Tuning a nanobody against a DUF1905 domain

The target, a DUF1905 domain-containing protein: MRLAFAGPVIEWRGPAPYYFVLVPDEESADIREVAALATYGWGAIPVEARIAGIDFTTSLFPRDGAYLLPLKNAVRKPRGLTAGHEVTVEMTVLLGP

The starting nanobody: QVQLVESGGGLVQTGGSLRLSCAASGRTSGIVEVGWFRQAPGKEREFVSSIFPQIGETFYANSVKGRFTISRDNAKNTVYLQMNSLKAEDTAVYYCAAGVFLPDDVSSESDYDYWGQGTQVTVSS

The two are predicted to dock like this:
Amino acid sequence: MRLAFAGPVIEWRGPAPYYFVLVPDEESADIREVAALATYGWGAIPVEARIAGIDFTTSLFPRDGAYLLPLKNAVRKPRGLTAGHEVTVEMTVLLGP
Amino acid sequence: QVQLVESGGGLVQTGGSLRLSCAASGRTSGIVEVGWFRQAPGKEREFVSSIFPQIGETFYANSVKGRFTISRDNAKNTVYLQMNSLKAEDTAVYYCAAGVFLPDDVSSESDYDYWGQGTQVTVSS
């Protein structure tokens, strides 16, 4: 499943700051329809993503029926991404064959 | 519903090691975080360690950093706590807990929705 969307960068303050891109409701609903095909433990949803010319792999983080795309420092810092920025994401959801 | 079953507790001498397991069953796909808490006799239950199993991010209480390692086996819906260099003050009942929401504070019991029955760890000098 390939998706293209724009979403805000959000900060989770936790024990230390961590950043995510909020996946919009429409795209989250599309992902949720295929999530039952996830074969990984804990319902992990692996993705390949591209933001601002940087390619990376991760898994989606579930939140309140929607999804968050983790932004590790290796992705976020080279482009100065921080909370409140709107980013364009190209993403491929990796769900089995 | 989610069920959590801890195992691997026991009696060990100071300086020894134990590995705790927390096996999750039921609706595990909704679990966002898994944590370990412990309670010594006459004390309040305290945070030990936690993990976001989907992304592998880990957190530790200061009292266990460098000695304990939390890990996951996603294929088995299981989280492990490797406890090394055990001290008498590590004696407690260890509880596995799971939350279904992104927590405000990984060390807060109120952010965990499901709890195991606990496993006893006793460190003798």
């Amino acid at each position: 499943m390939r998706l293209a969307f724009a979403g805000p960068v959000i900060e989770w303050r936790g024990p230390a700051p961590y950043y995510f891109v909020l996946v919009p409701d429409e795209e989250s609903a599309d992902i949720r329809e295929v999530a039952a095909l996830a074969t990984y433990g804990w319902g992990a949803i692996p993705v390949e993503a591209r933001i601002a010319g940087i390619d990376f792999t991760t898994s989606l983080f579930p939140r309140d029926g929607a999804y968050l795309l983790p932004l590790k420092n290796a992705v976020r810092k080279p482009r100065g991404l921080t909370a409140g920025h709107e980013v364009t994401v190209e993403m491929t959801v990796l769900l089995g064959p | 519903q989610v069920q959590l079953v801890e195992s691997g507790g026991g009696l060990v001498q100071t300086g020894g090691s134990l590995r705790l397991s927390c096996a999750a069953s039921g609706r595990t796909s909704g679990i966002v975080e898994v944590g370990w808490f412990r309670q010594a006799p006459g004390k309040e239950r305290e945070f030990v360690s936690s993990i976001f199993p989907q992304i592998g991010e880990t957190f530790y209480a200061n009292s266990v950093k460098g000695r304990f390692t939390i890990s996951r086996d996603n294929a088995k819906n299981t989280v492990y706590l490797q406890m090394n260099s055990l001290k008498a003050e590590d004696t407690a009942v260890y509880y596995c807990a799971a939350g279904v929401f992104l927590p405000d504070d990984v060390s807060s019991e109120s952010d965990y929705d499901y709890w195991g029955q606990g496993t006893q760890v006793t460190v003798s000098s």

The site combines target strands carrying W12, Y18, F20 and F61 with loops that include G14 and P15, G41 to A44, and D64. Initially, target W42 nestles among residues of the nanobody's CDR1, CDR2 and framework, while CDR2 and CDR3 cover target W12 and F61. Numbering runs sequentially along each chain, without an antibody scheme.

Every structure and outcome here is computed, and no binding has been measured. Each mutant is made from the best design so far, the incumbent, and compared with it. Replacements are always in the binder.

Problem: What do D105H and S107T do in CDR3?

Solution: The mutant ranks about level, and the starting design stays. Neither original residue holds a steady contact. H105 only grazes target R13 and T107 only grazes target P15, which apparently adds little.

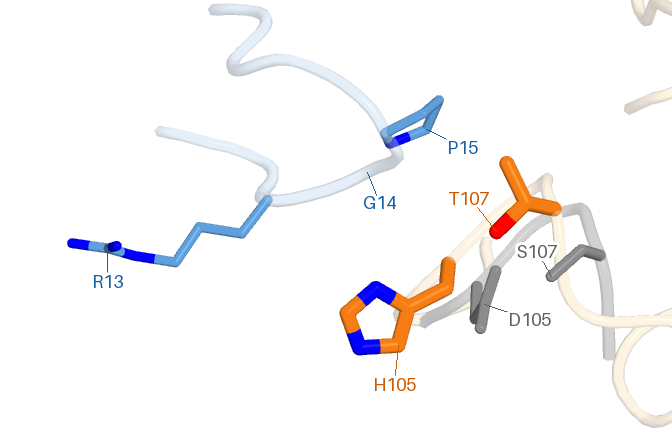
D105H and S107T near target R13, G14 and P15, with old side chains gray, new ones orange and target residues blue. Only one of the repeated predictions is pictured each time, with dashes for its possible hydrogen bonds; the text follows the consensus of the predictions, so the two can differ.

Problem: How does P53R in CDR2 fare with P103L in CDR3?

Solution: Predicted affinity falls sharply, and the pair is dropped. In the incumbent, binder P53 rests on target W42, while binder P103 lies against target W12 and hydrogen-bonds to it through the backbone. The mutant has no reliable pose. Prolines restrict loop shape, so losing either could plausibly unsettle the fit.

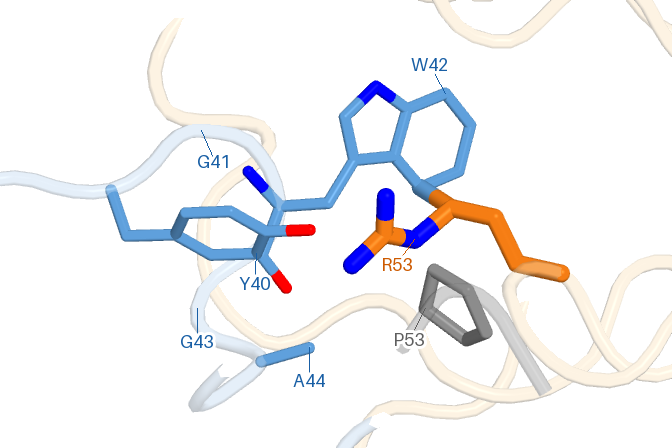
P53R beside target Y40 to A44, including W42.

Problem: What comes of E57M, L102W, D104H and V106D?

Solution: Predicted affinity is essentially unchanged, so the incumbent stays. The pose shifts. Binder W102 keeps leucine's contacts with target W12 and F61 and adds F20, L68 and a backbone hydrogen bond to P62. Binder H104 reaches target R63 and D64, and M57 still meets target Y18. However, D106 gives up valine's packing on target W12 and P15, and binder F52 leaves target F61. These changes may cancel.

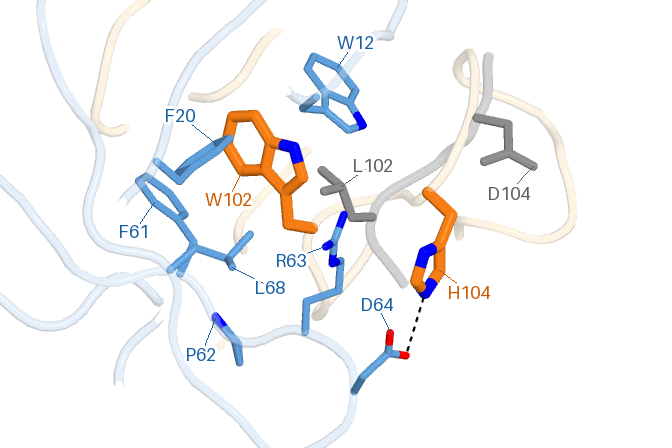
L102W and D104H with target W12, F20, F61 to D64 and L68.

Problem: Where do F52Y and D104S leave the design?

Solution: The mutant ranks lower and is set aside. Binder F52 had packed against target W12 and F61, whereas D104 only brushed target G14. Tyrosine's hydroxyl may be awkward among those rings, but the mutant's pose is too uncertain to tell.

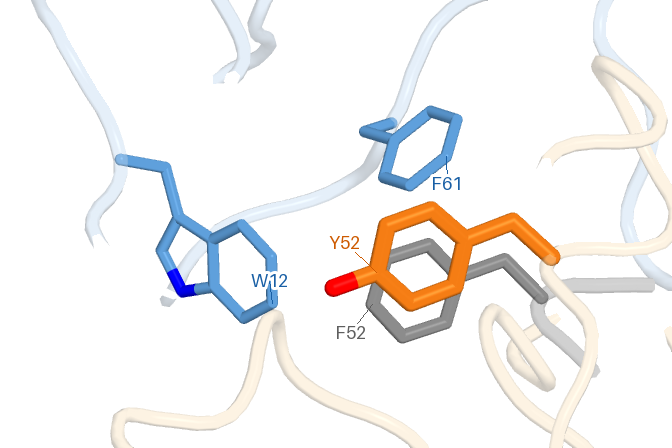
F52Y next to target W12 and F61.

Problem: What happens with T28L, E33A, F52W and F101S?

Solution: The predicted gain is large, and this becomes the incumbent. Binder W52 reaches target Y18 and F20 as well as W12 and F61, suggesting that the broader ring fills this aromatic patch better. L28 packs against target W42, which threonine hardly reached. S101 hydrogen-bonds to the backbone of target P62, where phenylalanine had only skimmed D64. Position 33 has no steady contact either way. Binder G30 and I31 also gain backbone hydrogen bonds to target G43 and W42, respectively. No single replacement can claim the credit.

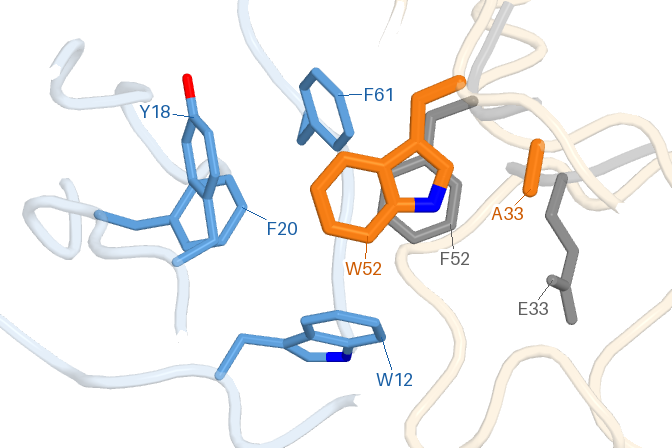
F52W and E33A, shown with target W12, Y18, F20 and F61.

Problem: What is the effect of G30K, Q54L, L102W and V106Y?

Solution: The mutant scores far below the incumbent and is discarded. With no dependable pose, we know only what is disturbed: binder G30's backbone bonds to the target W42 loop, Q54's packing on target A44 and S59, and the fit of L102 and V106 around target W12. W102 was tolerated earlier, though in different company.

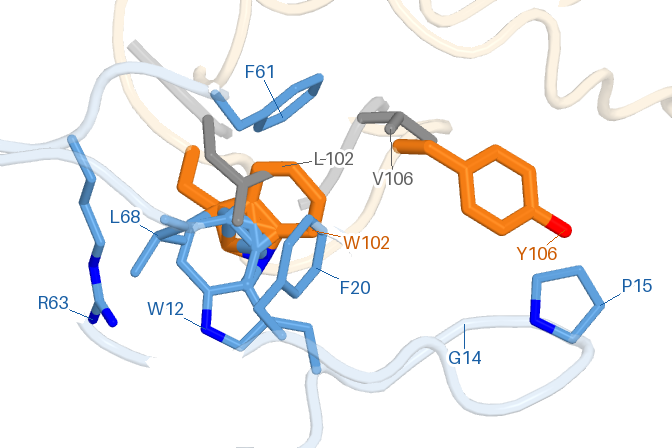
L102W and V106Y with target W12, G14, P15, F20 and F61.

Problem: How do I31V and D105H perform together?

Solution: Predicted affinity rises, and both replacements carry forward. Binder V31 keeps isoleucine's packing and backbone bond with target W42. H105 settles against target G14 and P15, where aspartate had no lasting contact, and binder V106 gains a backbone bond to target G14. Closer contact with this loop may explain the gain. Yet D105H brought no benefit alongside S107T, so context seems to matter.

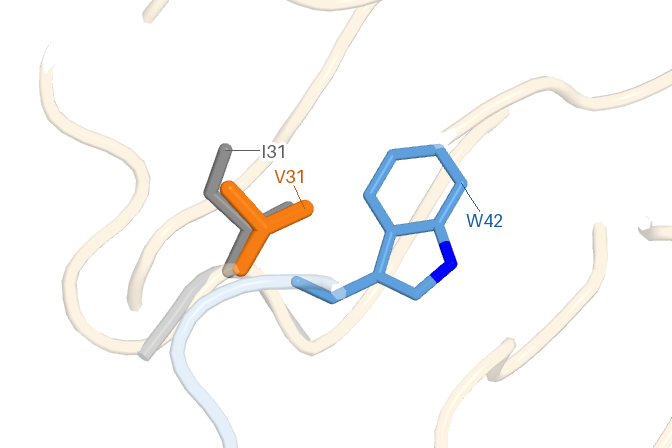
I31V beside target W42.

Problem: What follows from G30S and Q54V?

Solution: A large predicted loss rules the pair out, and no trustworthy pose emerges. Binder G30 had bonded to target G43, backbone to backbone, and Q54 had lain against target A44 and S59. Glycine allows backbone angles and close approaches that other residues resist, which may matter here, although the branched valine could also be responsible.

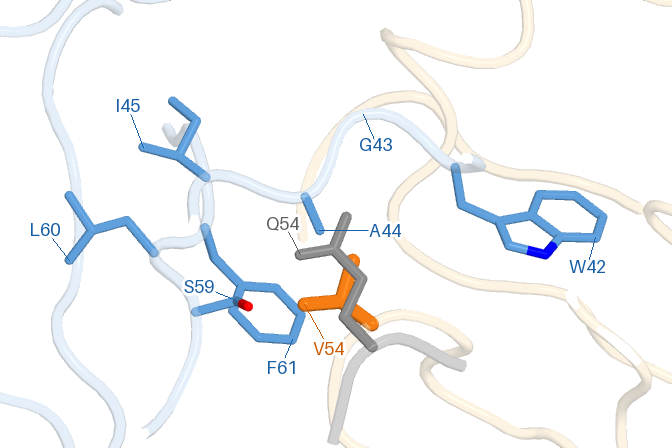
Q54V with target W42 to I45 and S59 to F61.

Problem: How does the design respond to L28I, W52Y, D104S and V106Y?

Solution: It ranks much lower, and the incumbent holds. Binder Y52 keeps only target W12 from tryptophan's aromatic patch. S104 loses aspartate's salt bridge to target R63 and its backbone bond to W12. Y106 retains target P15 but loses W12 and G14, while I28 still meets target W42 without the backbone bond to G43. The damage appears spread across the interface.

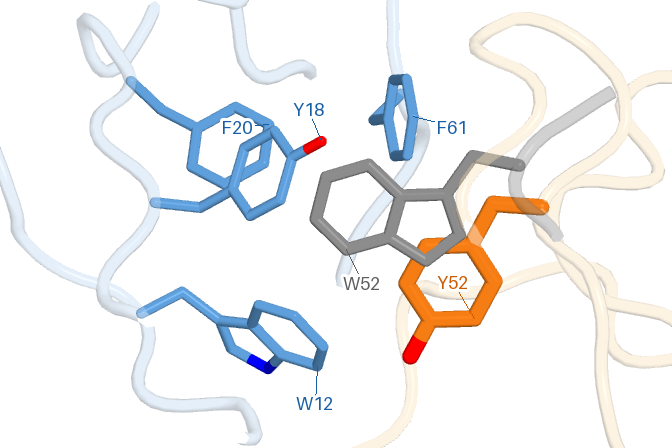
W52Y among target W12, Y18, F20 and F61.

Problem: What about G30W with V106N?

Solution: Predicted affinity falls steeply, so neither is kept. Despite its size, binder W30 finds no steady contact. Glycine's bond to target G43 disappears, as does binder V31's bond to target W42. N106 still lies on target W12 and P15 but lets go of G14. Both replacements seem to cost backbone pairing.

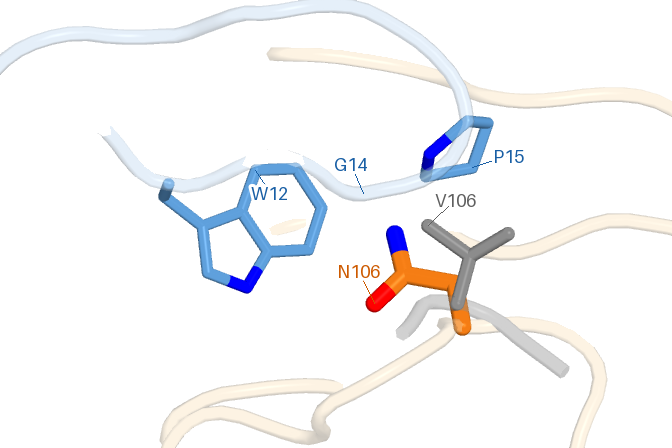
V106N near target W12, G14 and P15.

Problem: What do W52F, I55V, V100Y and S101E change?

Solution: This mutant scores well below the incumbent and is dropped. The smaller binder F52 no longer reaches target Y18 or F20, and V55 keeps target F61 but loses Y18 and P70. Y100, like valine, just grazes target P62. E101 bonds to the backbone of target D64 but brings a negative charge close to that acidic residue. Thinner packing and repulsion probably both contribute.

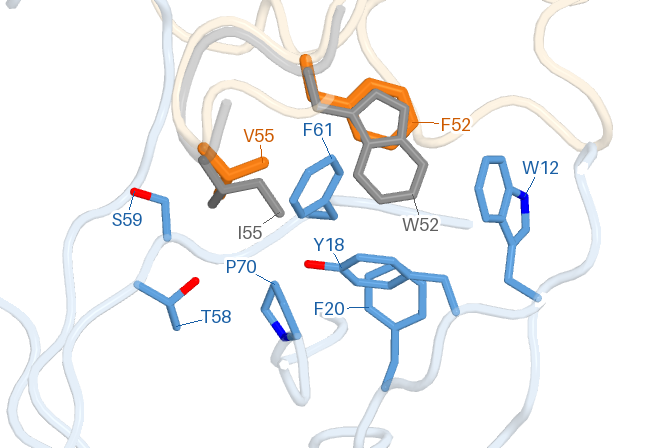
W52F and I55V with target W12, Y18, F20, F61 and P70.

Problem: Where does the combination of V31Y, V100M, L102I and H105Q rank?

Solution: It ranks far lower and goes no further. Binder Y31 touches target W42 but loses the backbone bond, and framework N74 and N77 stop packing on that ring, perhaps displaced by the bulkier residue. I102 keeps the aromatic contacts but loses leucine's hold on target P62 and R63. Q105 leaves target G14 and P15, while position 100 stays marginal.

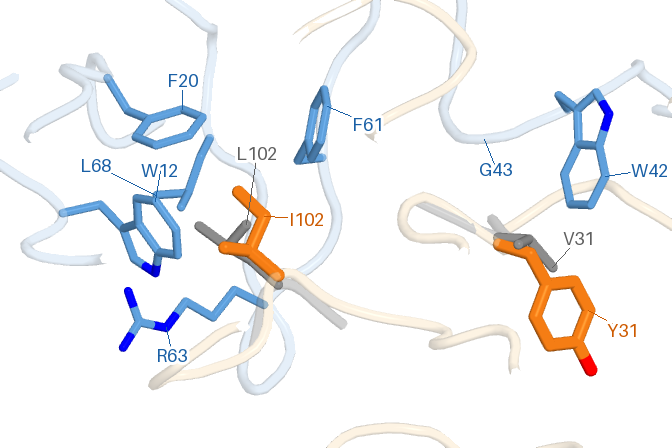
L102I and V31Y with target W12, F20, W42, F61 and R63.

Problem: What results from L28T, V100T, S101D and H105D?

Solution: The predicted loss is large, leaving the incumbent in place. Binder T28 barely reaches target W42, and the backbone bonds of binder G30 and V31 to that loop vanish. D101, like glutamate before it, bonds to target D64's backbone while placing like charges together. Neither T100 nor D105 makes a steady contact. Both ends of the interface appear to loosen.

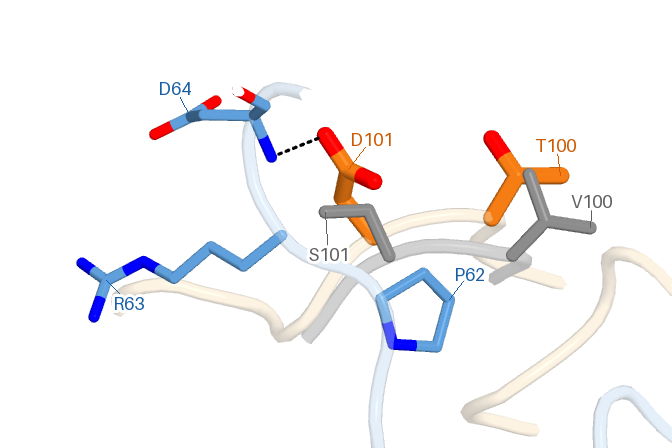
S101D and V100T near target P62, R63 and D64.

Problem: How do V31M and H105D compare with the incumbent?

Solution: They score far below it and are not retained. Binder M31 still packs on target W42, though its backbone bond moves to G43. D105 abandons target G14 and P15, and its neighbours D104 and V106 lose their backbone bonds to target W12 and G14. This suggests that histidine helps seat CDR3, but M31 may share the blame.

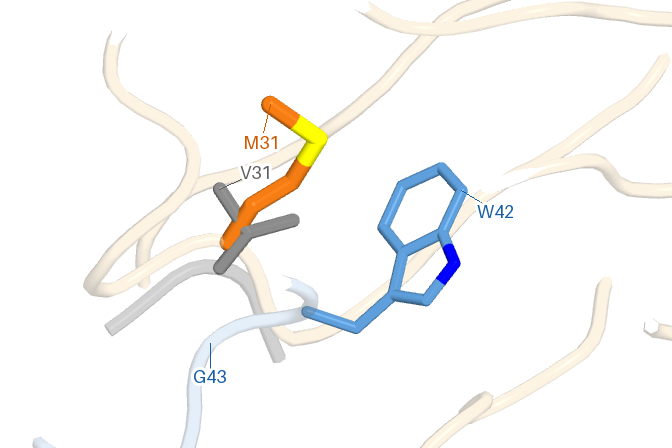
V31M beside target W42 and G43.

Problem: What happens under L28T, G30I, L102M and D104F?

Solution: Predicted affinity falls a long way, and the incumbent remains. Binder T28 does pack on target W42 this time, but both it and I30 lose their backbone bonds to target G43. M102 keeps the aromatic contacts while losing target P62 and R63. F104 cannot form the salt bridge and merely brushes target W12 to G14. Hydrophobic contact seems a poor substitute for these polar links.

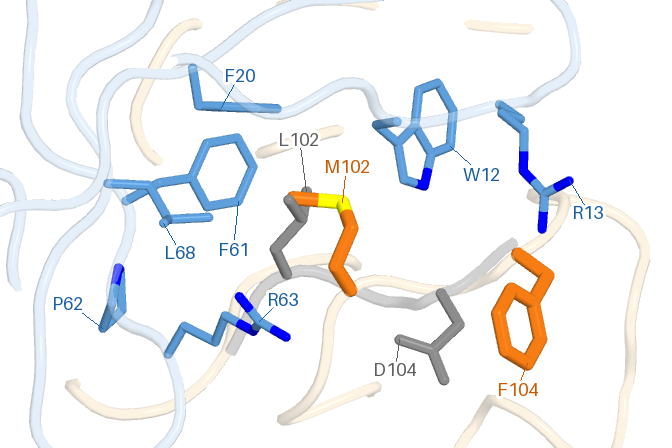
L102M and D104F with target W12, R13, F20 and F61 to R63.

Problem: What do E57T and D104M bring?

Solution: They bring a large predicted loss and are discarded. Binder T57 hardly touches target Y18, on which glutamate had packed. M104 loses the salt bridge to target R63 and the backbone bond to W12, and binder V106 releases target G14. Aspartate 104 may help position this stretch of CDR3, although its effect is not isolated.

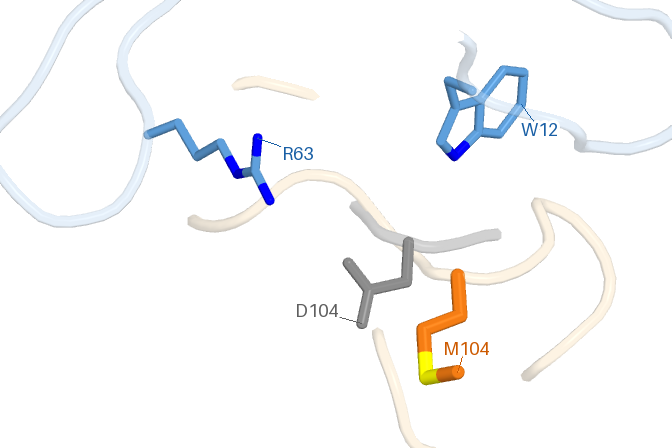
D104M near target W12 and R63.

Problem: How does L28F fare with G99A?

Solution: The mutant ranks higher and becomes the incumbent. Binder F28 packs on target W42 as leucine did, though without the backbone bond to G43. Position 99 has no steady contact before or after. Binder S101 shifts its hydrogen bond from the backbone of target P62 to that of D64, and binder V32 picks up target P62. Ring packing or a stiffer CDR3 could help, but the contacts do not clearly explain the gain.

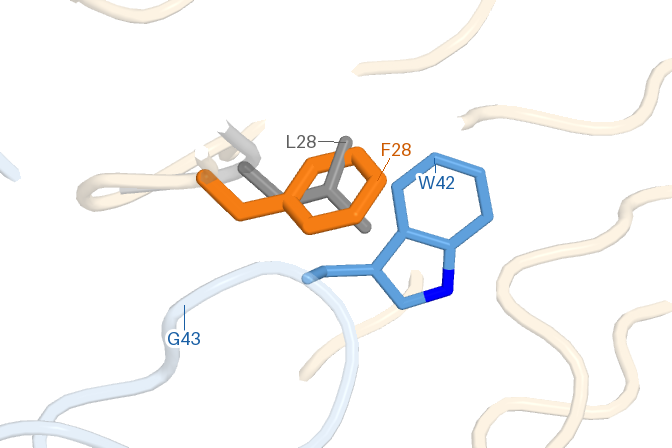
L28F beside target W42 and G43.

That mutant is the best overall. It carries T28F, I31V, E33A, F52W, G99A, F101S and D105H, has a confidently modelled interface, and ranks far above the start.

Its sequence: QVQLVESGGGLVQTGGSLRLSCAASGRFSGVVAVGWFRQAPGKEREFVSSIWPQIGETFYANSVKGRFTISRDNAKNTVYLQMNSLKAEDTAVYYCAAAVSLPDHVSSESDYDYWGQGTQVTVSS

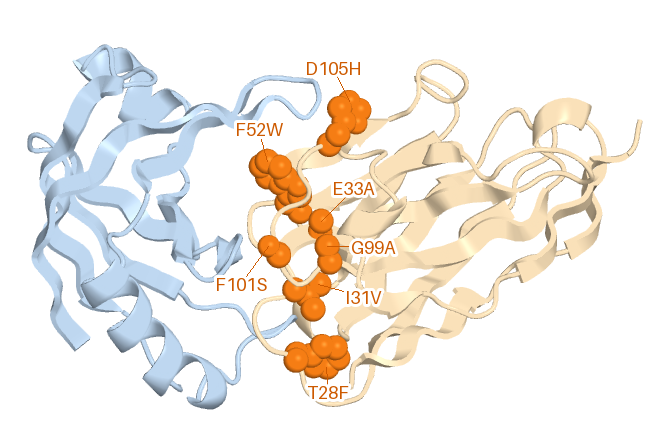
The whole final complex, with the target pale blue, the binder pale orange and side chains that differ from the start as orange spheres.

What does this target want? Since replacements came in groups, each preference is an inference. Around target W42, the predictions favor a snug enclosure: phenylalanine or leucine at binder 28, a compact valine at 31, and P53 and framework N74 and N77 left in place. Glycine at 30 pairs with the target backbone, and every mutant replacing it ranks far lower.

On the aromatic patch of target W12, Y18, F20 and F61, they favor tryptophan at binder 52, supported by I55 and L102. Along the neighbouring loops, they favor binder P103 at target W12, an aspartate at 104 facing target R63, and H105 and V106 against target G14 and P15. A small, neutral serine suits binder 101.

The predictions argue against acids at binder 101 near target D64, smaller rings at 52, bulk at 30 or 31, and hydrophobic replacements that sacrifice backbone hydrogen bonds or the salt bridge.